The target is a DUF4178 domain-containing protein from Archaea.

Target sequence: MRTYKTVSQAERLRLIRQMPVPMSEADQIQISIIDVRVGGYIQIGNEVYYADEMNRYSETWDGRTTEWFELRLTSLVSGKICYLEWEEDDSIEIYIYTELLKLQALGIGSRDLEEEEDFSYGAELFRYDDDNDATFYRDRSGNGERYYYWDYYNSNDSLCMGIERWDSNSYEAHLGHAVDDRNIRVLVKEG

Starting binder sequence: EIKFDKEKLLNADDDDDDDDSDVIKEMKEIYRLLEKRFPGNPELIKDILISLFKKSPQFLKFLR

In silico complex, binder last:
């Protein structure tokens, strides 16, 4: 279960004080987000984040299993918790999720999900992309938690609305923003 | 458009044994740490400091 809360000032100070000396700029350029682990510090644009949890997702469709990965991040600038997800395909696809919404806030219900209807939220039209059963693996846990998801993207794929059902009638909607991997600098790879 | 005066902070008197001096010592310590971790990124350092200390009256004197 994701949380998008803000950590205390004391916790943010702790994360700042514990930060090691960053890798050299030459090393930073050579390191990708896929190499970051718990204890890492990354810069995305004007933000710096600490990674305190690394998770994995898997799904099977038509006999093929795919995986994608997630870092739980805490901003050193605001203390806000967010989640960076990536999937390696032909290229790396990266989204940062910053907001939890209820279906009511989207103006939709479970029937709209079952009918795979597009929906509008704010100024954006979110178009249905796919849905499937998936399994979530928290950190180093060997036990997976099953859930169901529906993914929706706006017209230029700059936003993703990921809707998840964990228990019967328990829905979470997560709003993510696309991140260009060239805008990610790994300052510290791991703890 | 808040601006942070790092020289005023680094030169501020923190010799007294009171709450104001303790806060100034902490601000100096954090600033020096951030400078070592983010050299050449004064905007990031400013944003972190403002967010950490924006509710501290002692910090307001270093803003313009």
């Amino acid at each position: 279960m994701r949380t998008y809360k803000t950590v205390s000032q004391a916790e943010r100070l702790r994360l700042i004080r514990q930060m090691p000396v960053p890798m050299s700029e030459a090393d930073q350029i050579q390191i990708s987000i896929i190499d970051v682990r718990v204890g890492g510090y990354i810069q995305i644009g004007n933000e710096v984040y600490y990674a305190d949890e690394m998770n994995r997702y898997s799904e099977t469709w038509d006999g093929r299993t795919t995986e994608w990965f997630e870092l739980r991040l805490t901003s050193l600038v605001s203390g806000k918790i967010c989640y960076l997800e990536w999937e390696e395909d032909d290229s790396i696809e990266i989204y940062i999720y910053t907001e939890l919404l209820k279906l009511q806030a989207l103006g939709i219900g479970s029937r709209d999900l079952e009918e795979e209807e597009d929906f509008s939220y704010g100024a954006e039209l979110f178009r249905y992309d796919d849905d499937n059963d998936a399994t979530f693996y928290r950190d180093r846990s060997g036990n997976g938690e099953r859930y169901y998801y529906w993914d929706y993207y706006n017209s230029n794929d700059s936003l993703c609305m990921g809707i998840e059902r964990w228990d019967s009638n328990s829905y979470e909607a997560h709003l993510g923003h696309a991140v260009d991997d060239r805008n990610i600098r790994v300052l510290v790879k791991e703890g | 458009e808040i601006k942070f005066d790092k020289e005023k902070l680094l030169n501020a008197d923190d010799d007294d044994d009171d709450d104001d001096s303790d806060v100034i010592k902490e601000m100096k310590e954090i600033y020096r740490l951030l400078e070592k971790r983010f050299p050449g990124n004064p905007e990031l350092i400013k944003d972190i400091l403002i967010s950490l200390f924006k509710k501290s009256p002692q910090f307001l004197k270093f803003l313009r």

All structures and outcomes described here are predicted by a model, and none has been measured in an experiment.

## Variant 1: R37I/F38T/I48M

What happens when binder helix 2, the following loop and helix 3 change together through R37I/F38T/I48M?

Result: The predicted loss is large, and the model cannot place the variant reliably. In the parent sequence, R37 hydrogen bonds to the backbone of target M19 and P20, F38 rests against target M19, V48 and L187, and I48 meets target L76 and V77. Isoleucine cannot make those side-chain hydrogen bonds and threonine offers less nonpolar surface, but no single mutation can be blamed. The starting design remains the parent sequence.

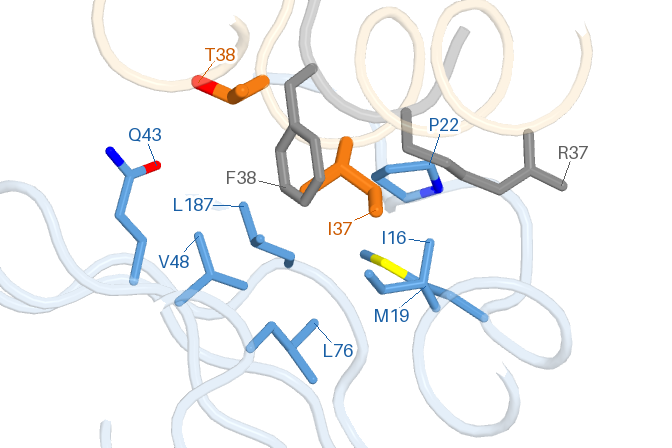
R37I and F38T near target M19, P22, V48 and L187, with old side chains in gray, new ones in orange and target residues in blue. Here and below, any dashes link polar atoms that lie close in one sampled model; the text follows the consensus of the predictions, so the two can differ.

## Variant 2: F4L

Does F4L, in a loop near the binder's N-terminus, matter?

Result: The predicted effect is neutral. Neither side chain keeps contact with the target, and F4 stays.

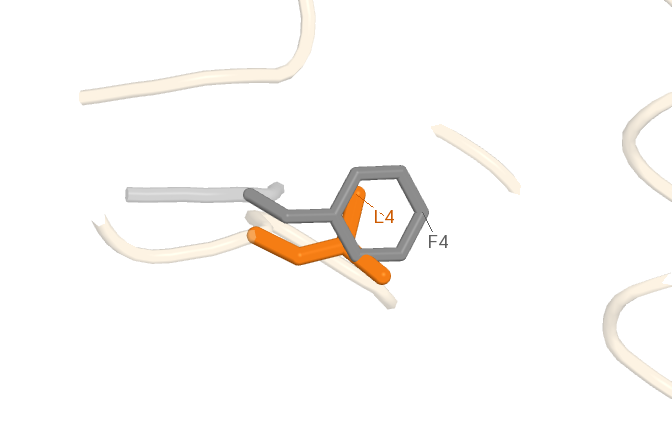
F4L, with no target residue close enough to show.

## Variant 3: L33F/L52E

How does the binder respond to L33F/L52E, an aromatic ring in helix 2 and a charge in helix 3?

Result: This variant is inferior by the score and is dropped. F33 touches target I16 and R17 as leucine did. E52 forms a salt bridge with target R12, but gives up leucine's nonpolar contacts with R12, L13 and I16 and its backbone hydrogen bond to Q9. The salt bridge from binder E29 to target R17 also disappears. The new charge pair may not repay these losses, though L33F could contribute too.

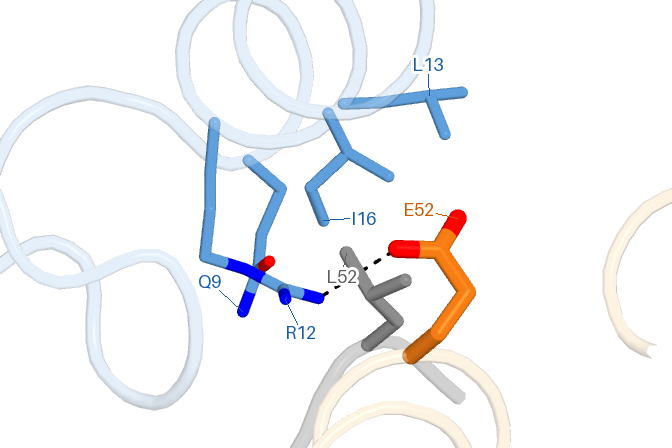
L52E beside target Q9, R12, L13 and I16.

## Variant 4: D47N

What does removing a charge from helix 3 with D47N do?

Result: The score is essentially unchanged. Both side chains only graze target V77, and the parent sequence is retained.

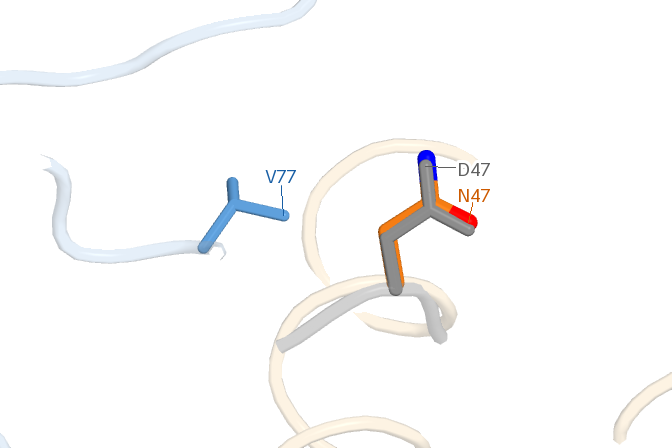
D47N next to target V77.

## Variant 5: L34I/N41G

What follows from L34I in helix 2 combined with N41G in the next loop?

Result: The predicted effect is strongly negative, so neither mutation is kept. Position 34 still brushes target I16, while glycine loses a faint contact with target Q43. Nearby contacts rearrange: binder F38 moves from target L187 to L76, binder I48 loses L76, and binder P39 reaches target R185 and L187. A more flexible loop or altered helix packing could cause this shift.

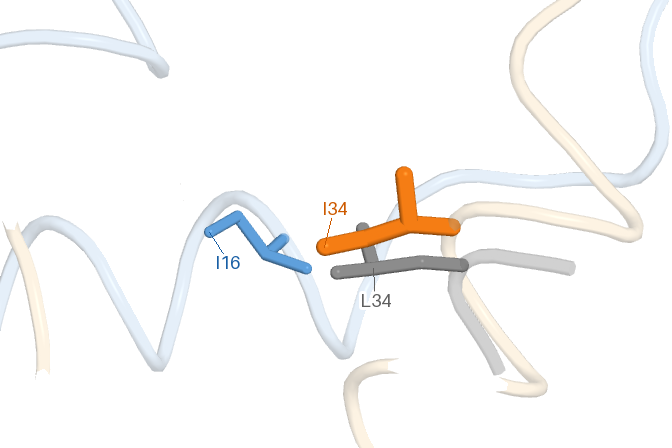
L34I beside target I16.

## Variant 6: D13N/M27A/L33I

How does D13N/M27A/L33I, with one mutation in a loop and two in helix 2, compare?

Result: It brings a predicted gain and becomes the parent sequence. Positions 13 and 27 have no lasting target contact before or after. I33 keeps leucine's contacts with target I16 and R17, and neighboring binder L34 now settles against I16. A closer nonpolar fit is a plausible reason, although the credit belongs to the mutations as a group.

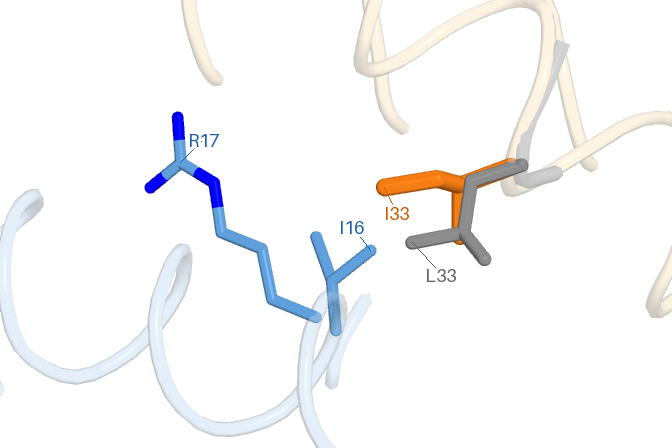
L33I against target I16 and R17.

## Variant 7: E1S/N41D/L60R

What is the effect of E1S/N41D/L60R, spanning the N-terminus, a loop and helix 4?

Result: There is no clear predicted gain or loss. D41 hydrogen bonds to target Q43, which asparagine only skimmed, while positions 1 and 60 stay off the interface. An extra hydrogen bond need not improve a design, perhaps because water competes for the same groups. The parent sequence stands.

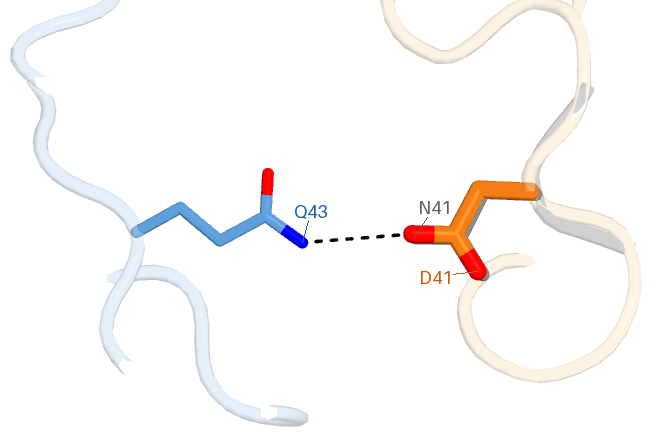
N41D near target Q43.

## Variant 8: D47N/F53Y

What happens when D47N is paired with F53Y in helix 3?

Result: The pair is superior by the score and is carried forward. N47 grazes target V77 as aspartate did. Y53 lightly touches target Q9 and L13, where phenylalanine had no stable contact. D47N alone was neutral in an earlier background, which hints at a role for tyrosine, but F53Y is not tested by itself.

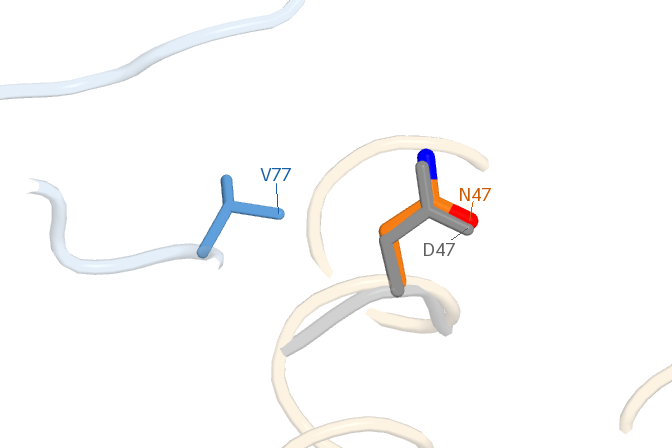
D47N alongside target V77.

## Variant 9: E26F/L34A/R37K

How does helix 2 respond to E26F/L34A/R37K?

Result: A large predicted loss follows, with no dependable placement on the target, and the variant is discarded. In the parent sequence, E26 pairs with target R17, L34 contacts target I16, and R37 lies along target M19 to P22. Phenylalanine removes a charge and alanine removes bulk. Lysine stays positive but lacks arginine's flat, branched hydrogen-bonding group. Any of these differences could matter.

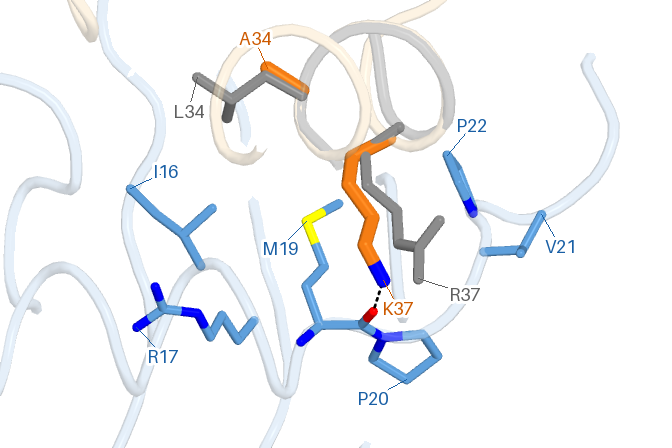
R37K and L34A near target I16, R17 and M19 to P22.

## Variant 10: L34R/F38D

What if L34R/F38D introduces charges in helix 2 and the adjoining loop?

Result: The variant is far inferior by the score, and its position on the target is uncertain. The original side chains cover target I16, M19, V48 and L187, all nonpolar. Burying charges against that surface is probably costly. The parent sequence keeps L34 and F38.

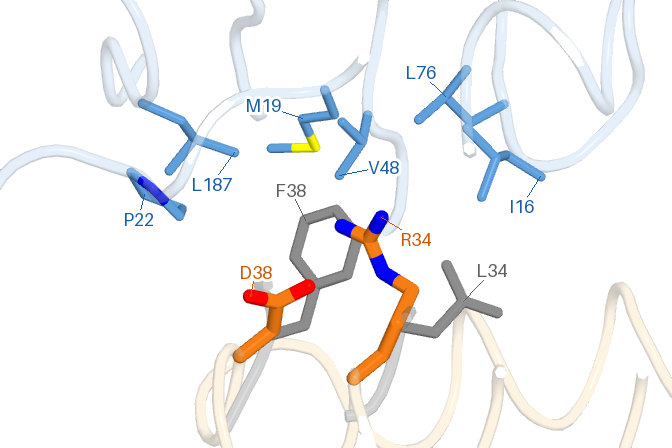
L34R and F38D, overlaid on the earlier design's pose, near target I16, M19, V48 and L187.

## Variant 11: Q58V

Does Q58V in helix 4 make a difference?

Result: The predicted effect is positive, and V58 joins the parent sequence. Neither glutamine nor valine holds a target contact, so the contacts do not explain the gain.

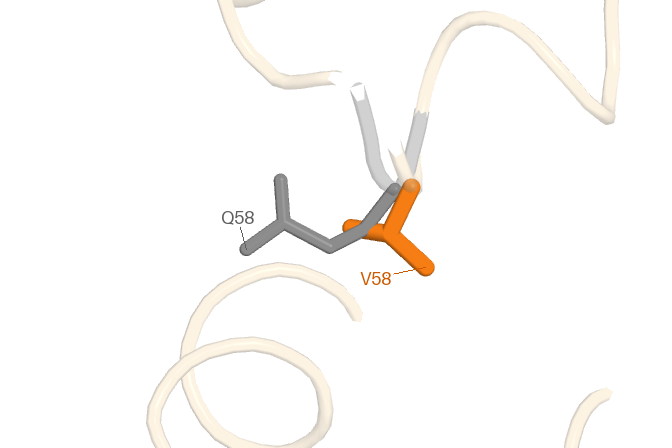
Q58V, with no target residue within drawing range.

## Variant 12: E26M

What does E26M in helix 2 do on its own?

Result: It gives a predicted loss and is not kept. Glutamate's salt bridge with target R17 gives way to glancing methionine contacts with L13 and R17, and binder L52 loses touch with target Q9. This single mutation suggests that the charge pair is useful.

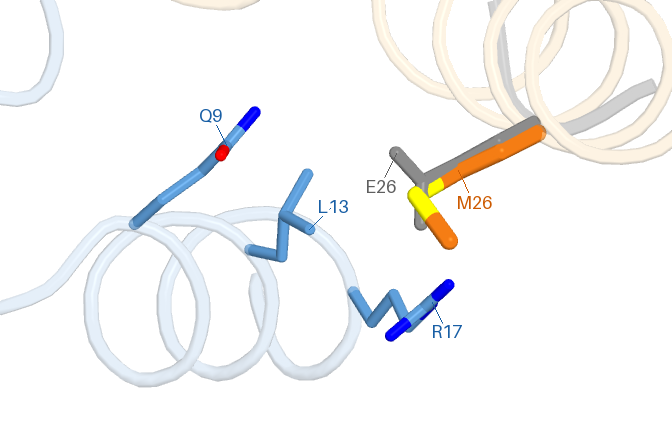
E26M near target Q9, L13 and R17.

## Variant 13: K36S/I50V

How do the smaller side chains of K36S/I50V fare in helices 2 and 3?

Result: They are level with the parent sequence by the score and are not adopted. Neither position engages the target before or after.

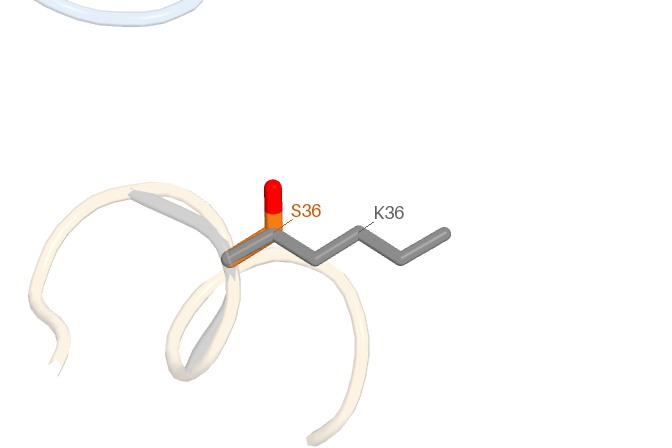
K36S, with no target residue near enough to appear.

## Variant 14: F38L

What happens when F38L replaces the loop's aromatic ring with leucine?

Result: The predicted effect is negligible, so F38 stays. Leucine retains target V48 but loses M19 and L187. Binder R37 loses target P22, and binder S51 loses its backbone hydrogen bond to target R12. New contacts, from binder N41 to target Q43 and binder L44 to target E47, may compensate. A ring appears dispensable here, at least when the replacement is nonpolar.

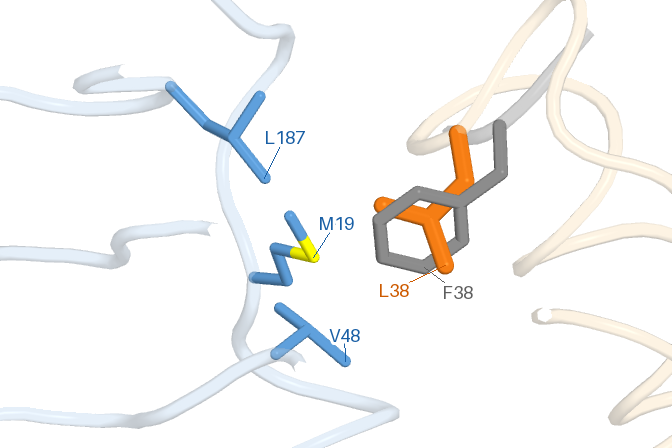
F38L beside target M19, V48 and L187.

## Variant 15: E26M/L52E/Y53L

What comes of combining mutations in helices 2 and 3 as E26M/L52E/Y53L?

Result: The predicted loss is large, and the parent sequence is unchanged. M26 contacts target L13 but forfeits the R17 salt bridge. E52 pairs with target R12 and keeps L13 while losing Q9, and L53 drops tyrosine's light contacts. Binder I48 shifts from target L76 and V77 to R12 and I16, and binder I33 leaves I16. The loss exceeds that of E26M alone, suggesting that one or both helix 3 mutations add to it.

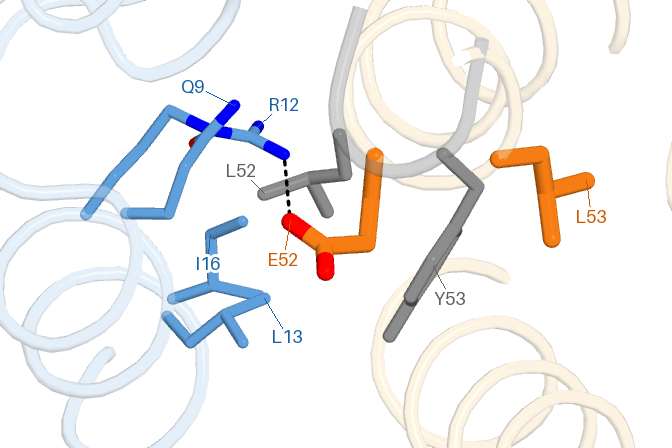
L52E and Y53L near target Q9, R12, L13 and I16.

## What the target wants

The best design overall is variant 11, which carries D13N/M27A/L33I/D47N/F53Y/Q58V. It is far superior to the start by the score, and its interface is predicted with confidence.

Final binder sequence: EIKFDKEKLLNANDDDDDDDSDVIKEAKEIYRILEKRFPGNPELIKNILISLYKKSPVFLKFLR

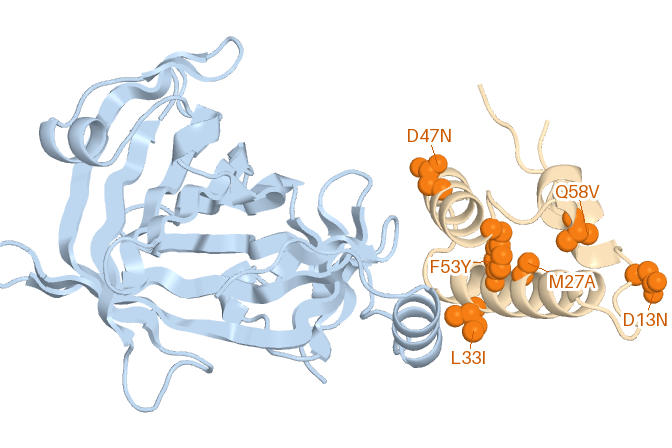
The final complex, with the target in pale blue, the binder in pale orange and side chains that differ from the start as orange spheres.

The predictions favor a nonpolar core bordered by polar contacts. Binder I30, I33, L34 and L52 cover the target helix around L13 and I16. Binder F38, L44 and I48 cover the patch formed by target M19, V48, L76, V77 and L187, with leucine tolerated at position 38.

Around this core, the favored design has acidic E26 and E29 facing target R17, R37 hydrogen bonding to the backbone of target M19 and P20, and S51 hydrogen bonding to target R12 and the V77 backbone. Among these, only E26 is tested alone.

The predictions argue against removing that charge at position 26. Less directly, since the mutations came in groups, they also disfavor replacing R37, altering L34, or putting charged or polar side chains at positions 38 and 52, even when a new salt bridge forms.